The target was an acyl-CoA thioesterase from Sphingomonadales.

Target sequence: MADSFRMALNPAPEDIDENGHVNNIVYVKWLQDVATSHWAAIAPAEAQARYLWVISRQEIDYRAPSFAGETLQAETWAENPKGARFDRYTRITGPDGSLRVQAKTTWVIMDRELKRPARLRPELIALFLKS

Starting minibinder: GEEDEVLEEEEANIEFKNPNPNADVERISETEFEILLMDMDGNELSKKIVPANTTIKDLEKIVVEMAVKATGLDPSDFEVIKRVR

Every structure and every effect on binding described here was predicted by computer, and none was measured.

## Step 1: E26→L

With the mutation E26→L in its second strand, the binder ranked better. The glutamate had formed salt bridges with the target's R119 and R121, but it also lay near the target's like-charged E123. Leucine kept only the packing against R119, and elsewhere binder N13 lost a hydrogen bond to target R116. Relief from charge repulsion may have outweighed these losses. This design became the parent, the one on which further mutations were made.

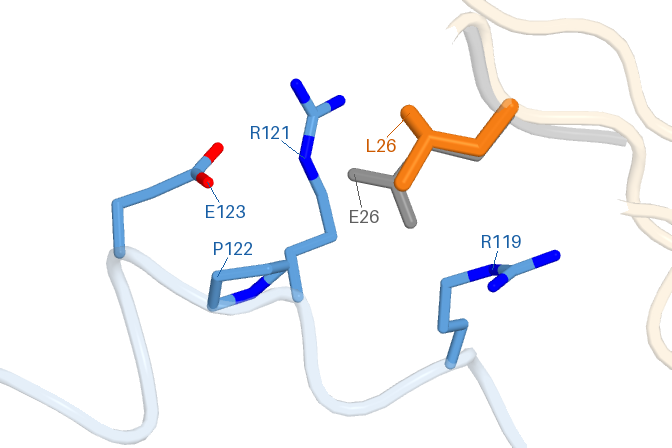
E26→L, with the old side chain in gray, the new one in orange, and target R119, R121, P122 and E123 in blue. In every panel, a dashed line is a polar contact in that particular model; a bond that most other predictions lack is treated as absent in the text.

## Step 2: N13→S and E34→H

Pairing N13→S in the first strand with E34→H in the third gave a design that ranked worse than the parent. Position 13 only grazed the target with either side chain. Histidine at 34 still hydrogen-bonded to target R119, but the glutamate's salt bridge was gone. Losing that charge pair was a plausible cause, although the mutations were not tested separately.

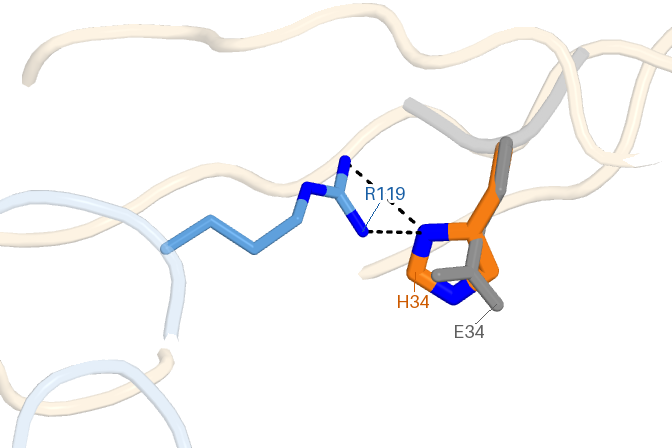
E34→H beside target R119.

## Step 3: D41→E

The loop mutation D41→E left the ranking about the same, and the parent was retained. Both acids made a backbone hydrogen bond with target R85, and the extra methylene of glutamate found no new contact.

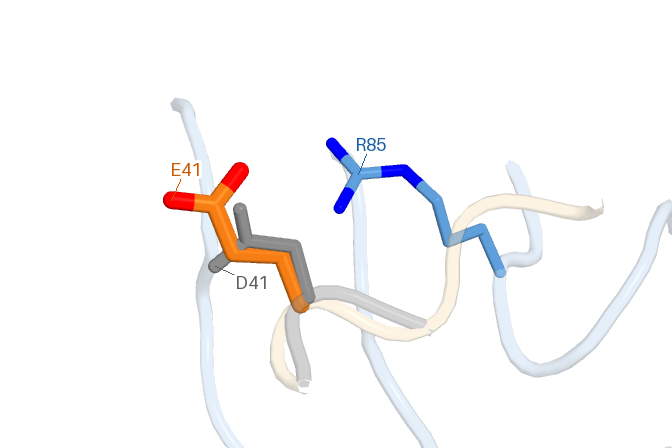
D41→E beside target R85.

## Step 4: L26→M

L26→M ranked about level with the parent, so leucine stayed. Where leucine had rested against target R119 alone, the longer, flexible methionine also reached R121 and P122. Covering more of this surface brought no predicted gain in binding.

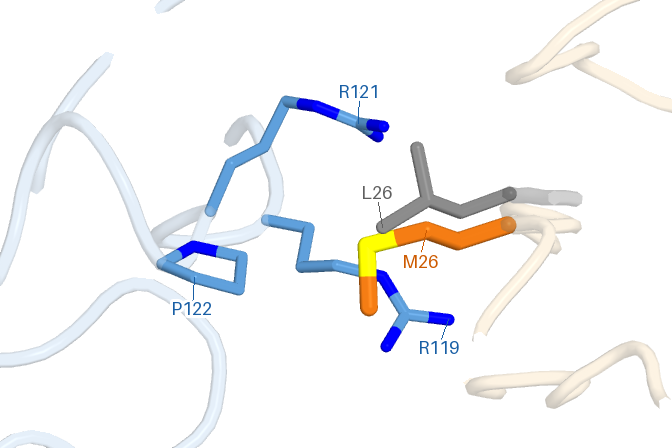
L26→M with target R119, R121 and P122.

## Step 5: E34→D

Shortening the third-strand acid by E34→D made no real difference to the ranking, and the mutation was not kept. Aspartate preserved both the backbone hydrogen bond and the salt bridge with target R119, although binder K47 now brought a positive charge near that arginine. The position appeared to accept an acid of either length.

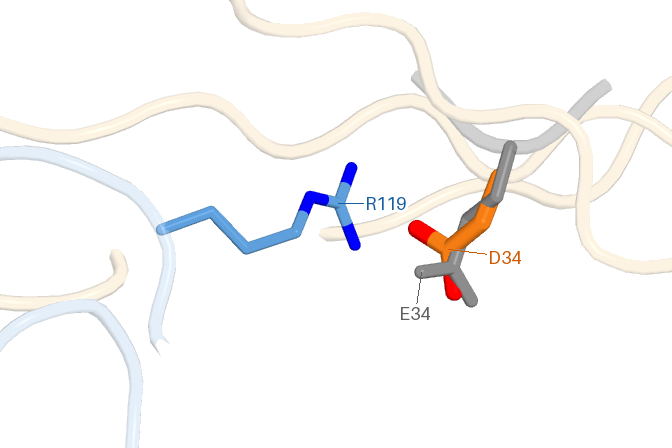
E34→D beside target R119.

## Step 6: L36→F

The design with L36→F, also in the third strand, ranked worse. Phenylalanine kept leucine's packing against target R119 and added target G83. Elsewhere, however, binder D24 lost its backbone hydrogen bond to R119, binder N43 its hydrogen bond to target R85, and binder E44 its contact with target K82. The bulkier ring may have nudged the two surfaces out of register.

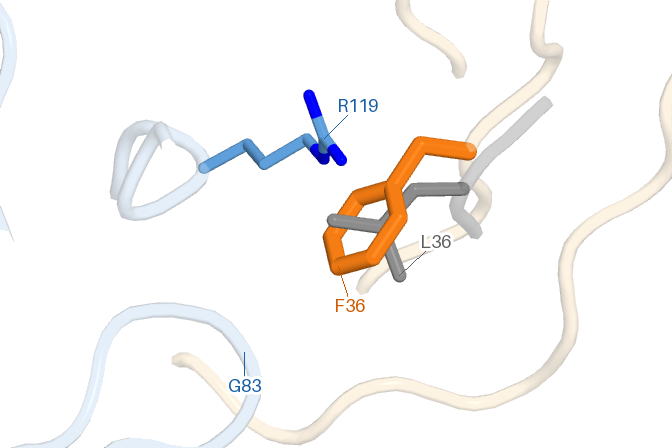
L36→F with target G83 and R119.

## Step 7: L26→H and G42→N

Together, L26→H and the loop mutation G42→N ranked far worse, and the binder could no longer be placed reliably on the target. In the parent, L26 had lain against target R119, while G42 had made a backbone-to-backbone hydrogen bond with target A84. Glycine permits close approaches and backbone angles that most residues resist, so a side chain here may have disturbed the loop. The more polar histidine at 26 could also have contributed.

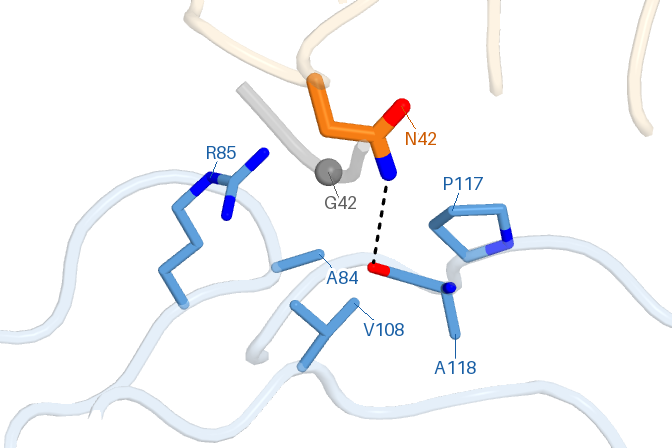
G42→N among target A84, R85, V108, P117 and A118.

## Step 8: D41→F

Placing an aromatic ring in the loop with D41→F made the design rank worse. The backbone hydrogen bond with target R85 survived, so the contacts did not explain the drop. Since glutamate had been tolerated here, one reading was that an acid suited the surroundings of the arginine better than a hydrophobic ring with nothing to bury against.

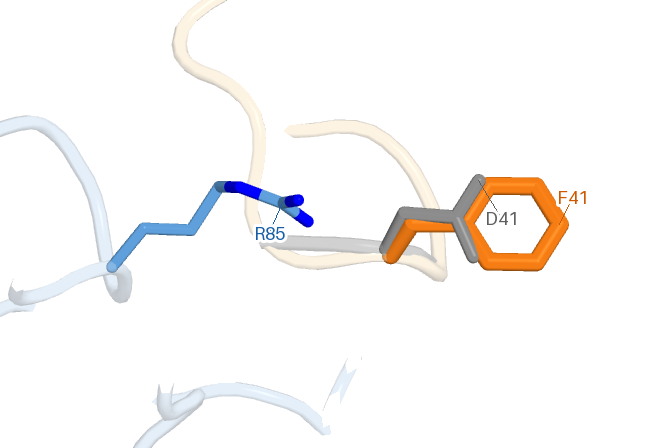
D41→F beside target R85.

## Step 9: E15→F and D39→V

The combination of E15→F in the first strand and D39→V in the loop ranked worse. Glutamate at 15 had only brushed target R116, whereas phenylalanine settled against both L114 and R116, and binder N22 gained a hydrogen bond to R116. Position 39 remained at the fringe of target P117. The contacts showed only gains and so did not account for the result, and this step alone could not say which mutation was responsible.

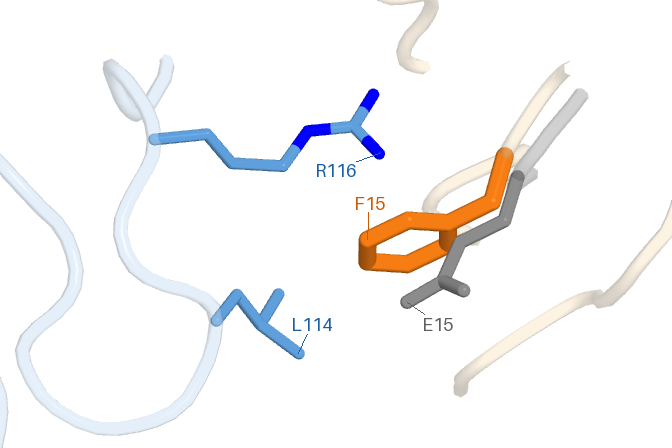
E15→F with target L114 and R116.

## Step 10: L26→I

Exchanging leucine for its isomer, L26→I, ranked worse. Isoleucine touched target R121 and P122 as well as R119, while binder N13 regained its hydrogen bond to target R116 and binder E15 packed against that residue. Again, added contacts were no guide to the outcome. Methionine had reached the same target residues without penalty, which suggested that branching at the β-carbon fitted this site less well.

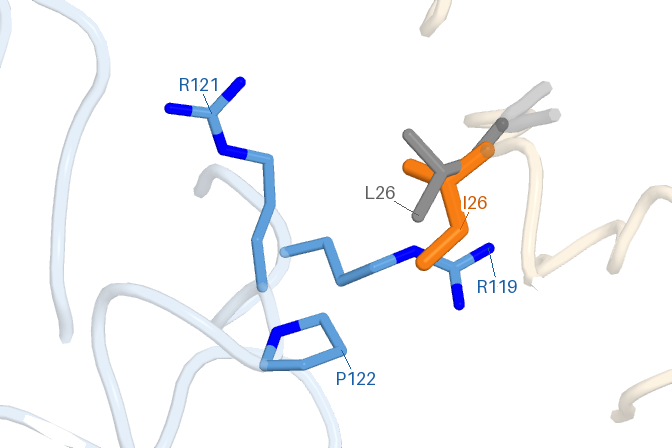
L26→I with target R119, R121 and P122.

## Step 11: D24→W and D39→M

A far worse ranking followed D24→W in the second strand together with D39→M, and no dependable binding arrangement emerged. D24 had held target R119 through a salt bridge, a backbone hydrogen bond and packing, whereas D39 had scarcely reached target P117. Replacing a small, closely engaged acid with a large indole seemed the likelier cause, but a cost at 39 could not be excluded.

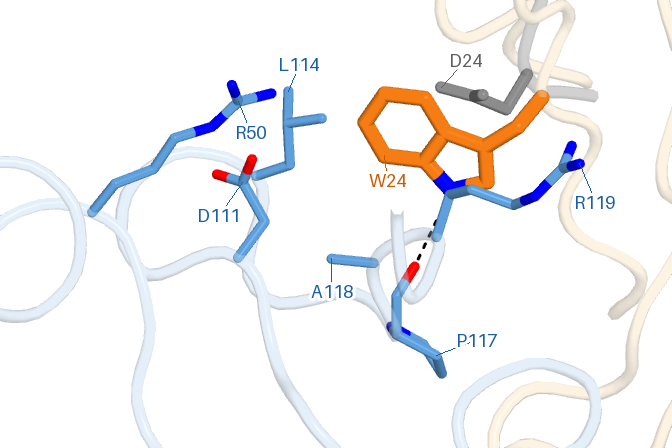
D24→W among target R50, D111, L114, P117, A118 and R119.

## Step 12: E15→W and M38→S

With E15→W and the third-strand mutation M38→S, the design ranked far worse. Tryptophan lay against target L114 and R116, where glutamate had made little contact. Methionine at 38, however, had spanned target G83, A84, A118 and R119, and serine kept no stable contact with the target.

Other parts of the interface shifted too. Binder N22 came away from target R116, binder R83 replaced V84 against target L114, and the binder's own R85 formed a salt bridge with target D111. Removing a long hydrophobic side chain that linked two target loops probably did much of the damage, though M38→S was not tried alone.

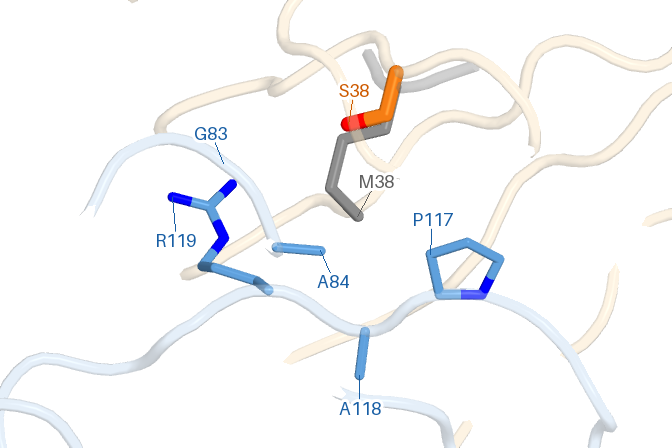
M38→S among target G83, A84, P117, A118 and R119.

## Step 13: E15→F

On its own, E15→F ranked better, and it joined E26→L in the new parent. As in step 9, the ring replaced a marginal glutamate contact with packing against target L114 and R116, and binder N22 gained a hydrogen bond to R116. A phenyl ring plausibly suited this patch because it can lie against both a leucine and the long side chain of an arginine.

The comparison also pointed to D39→V as the liability in step 9. Although D39 hardly met the target, it may have helped to shape its own loop or to complement the target's positive charge.

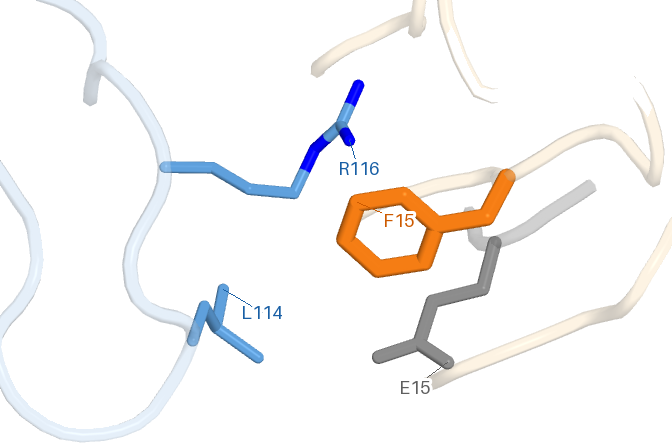
E15→F with target L114 and R116.

## Step 14: E34→R and D39→Y

Introducing E34→R and D39→Y gave a design that ranked far worse, with no trustworthy placement on the target. E34 had formed a salt bridge and a backbone hydrogen bond with target R119, so reversing its charge would be expected to turn attraction into repulsion. That fitted the tolerance of aspartate and the poorer ranking of the histidine-containing pair. Yet the peripheral D39 had already proved sensitive, and either mutation could have contributed.

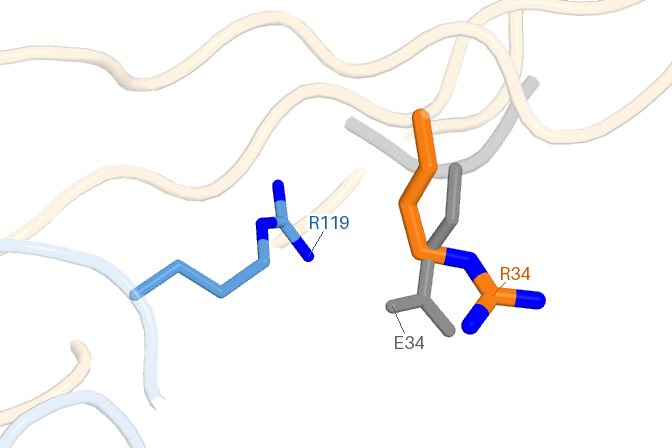
E34→R beside target R119.

## Step 15: P19→R and E44→L

The loop mutations P19→R and E44→L ranked worse as a pair. Position 19 kept its backbone hydrogen bond to target R116, position 44 still leaned on target K82, and binder M40 gained contact with target P117, so the contacts offered no clear cause. Both mutations made the binder more positive opposite a basic surface, and losing proline may also have loosened its loop.

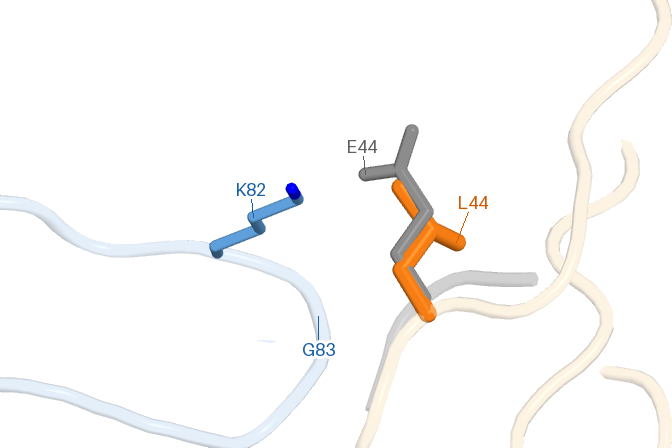
E44→L with target K82 and G83.

## Step 16: F15→W

Enlarging the ring by F15→W ranked worse. Tryptophan met the same target residues as phenylalanine, L114 and R116, so no lost contact explained the difference. The smaller, wholly nonpolar ring presumably matched the patch more closely. The drop was milder than in step 12, though against a different parent, which was consistent with M38→S having mattered there.

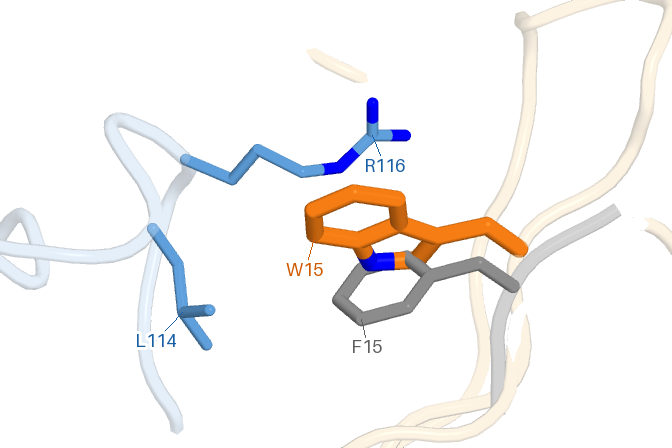
F15→W with target L114 and R116.

## Step 17: P21→D and M40→F

The design carrying P21→D and M40→F, both in loops, ranked worse than the parent. Position 21 only skimmed target R116 before and after, and phenylalanine at 40 packed against R116 as methionine had. The backbone hydrogen bond to that arginine moved from binder P19 to N20. This hinted at a rearranged loop after the loss of proline, although a rigid ring at 40 may also have fitted less well than methionine.

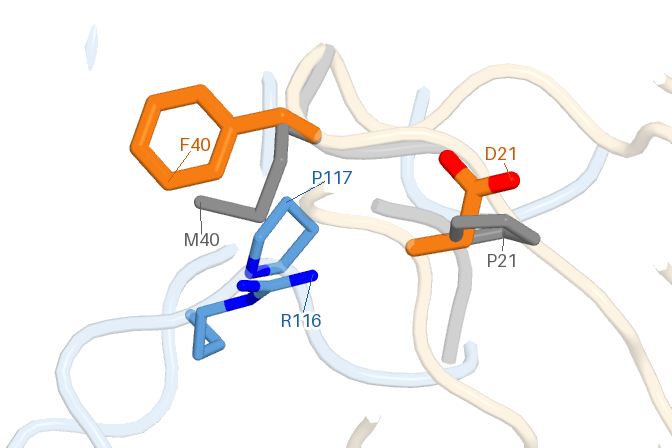
M40→F and P21→D with target R116 and P117.

## Step 18: N22→W and D41→E

N22→W in the second strand, combined with D41→E, ranked better, and both mutations were kept. Tryptophan gave up asparagine's hydrogen bond to target R116 but packed across both R116 and P117, and binder M40 also gained contact with P117. Position 41 retained its backbone hydrogen bond to target R85. Because D41→E alone had been neutral in an earlier parent, the broad indole surface was the likelier source of the gain, though a joint effect remained possible.

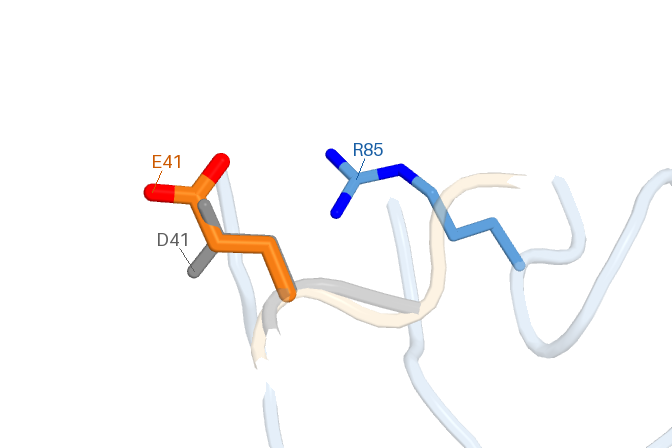
D41→E beside target R85.

## What the predictions favored

The best design overall came from step 18. It carried E15→F, N22→W, E26→L and D41→E, ranked far better than the starting binder, and had a confidently predicted interface.

Final sequence: GEEDEVLEEEEANIFFKNPNPWADVLRISETEFEILLMDMEGNELSKKIVPANTTIKDLEKIVVEMAVKATGLDPSDFEVIKRVR

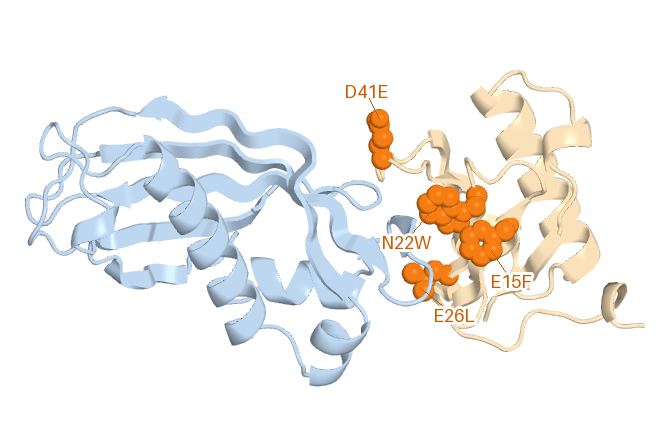
The whole final complex, with the target in pale blue, the binder in pale orange, and the side chains that differ from the start as orange spheres.

The predictions favored a binder that met this arginine-rich surface with both acids and well-fitted hydrophobic side chains. Around target R119, that meant aspartate at binder position 24, either acid at 34, leucine at 36, and leucine or methionine at 26, where glutamate had sat near target E123. Binder E11, never varied, formed salt bridges with target R50 and R121.

Across target L114, R116 and P117, the preferred binder had phenylalanine at 15 and tryptophan at 22, supported by P19, M40 and V84. Binder M38 bridged the target loops containing A84 and R119. Next to it, glycine at 42 and an acid at 41 made backbone hydrogen bonds with target A84 and R85, and binder E44 rested against target K82.

The predictions argued against extra bulk in F15→W and L36→F, β-branching at 26, an aromatic ring at 41, and valine in place of D39. On the less certain evidence of paired mutations, they also disfavored removing the acids at 24, 34 or 44, shortening M38, making 40 aromatic, and replacing G42 or the prolines at 19 and 21. Added contacts did not by themselves improve predicted binding, which appeared to depend on the shape and charge of each side chain suiting its site.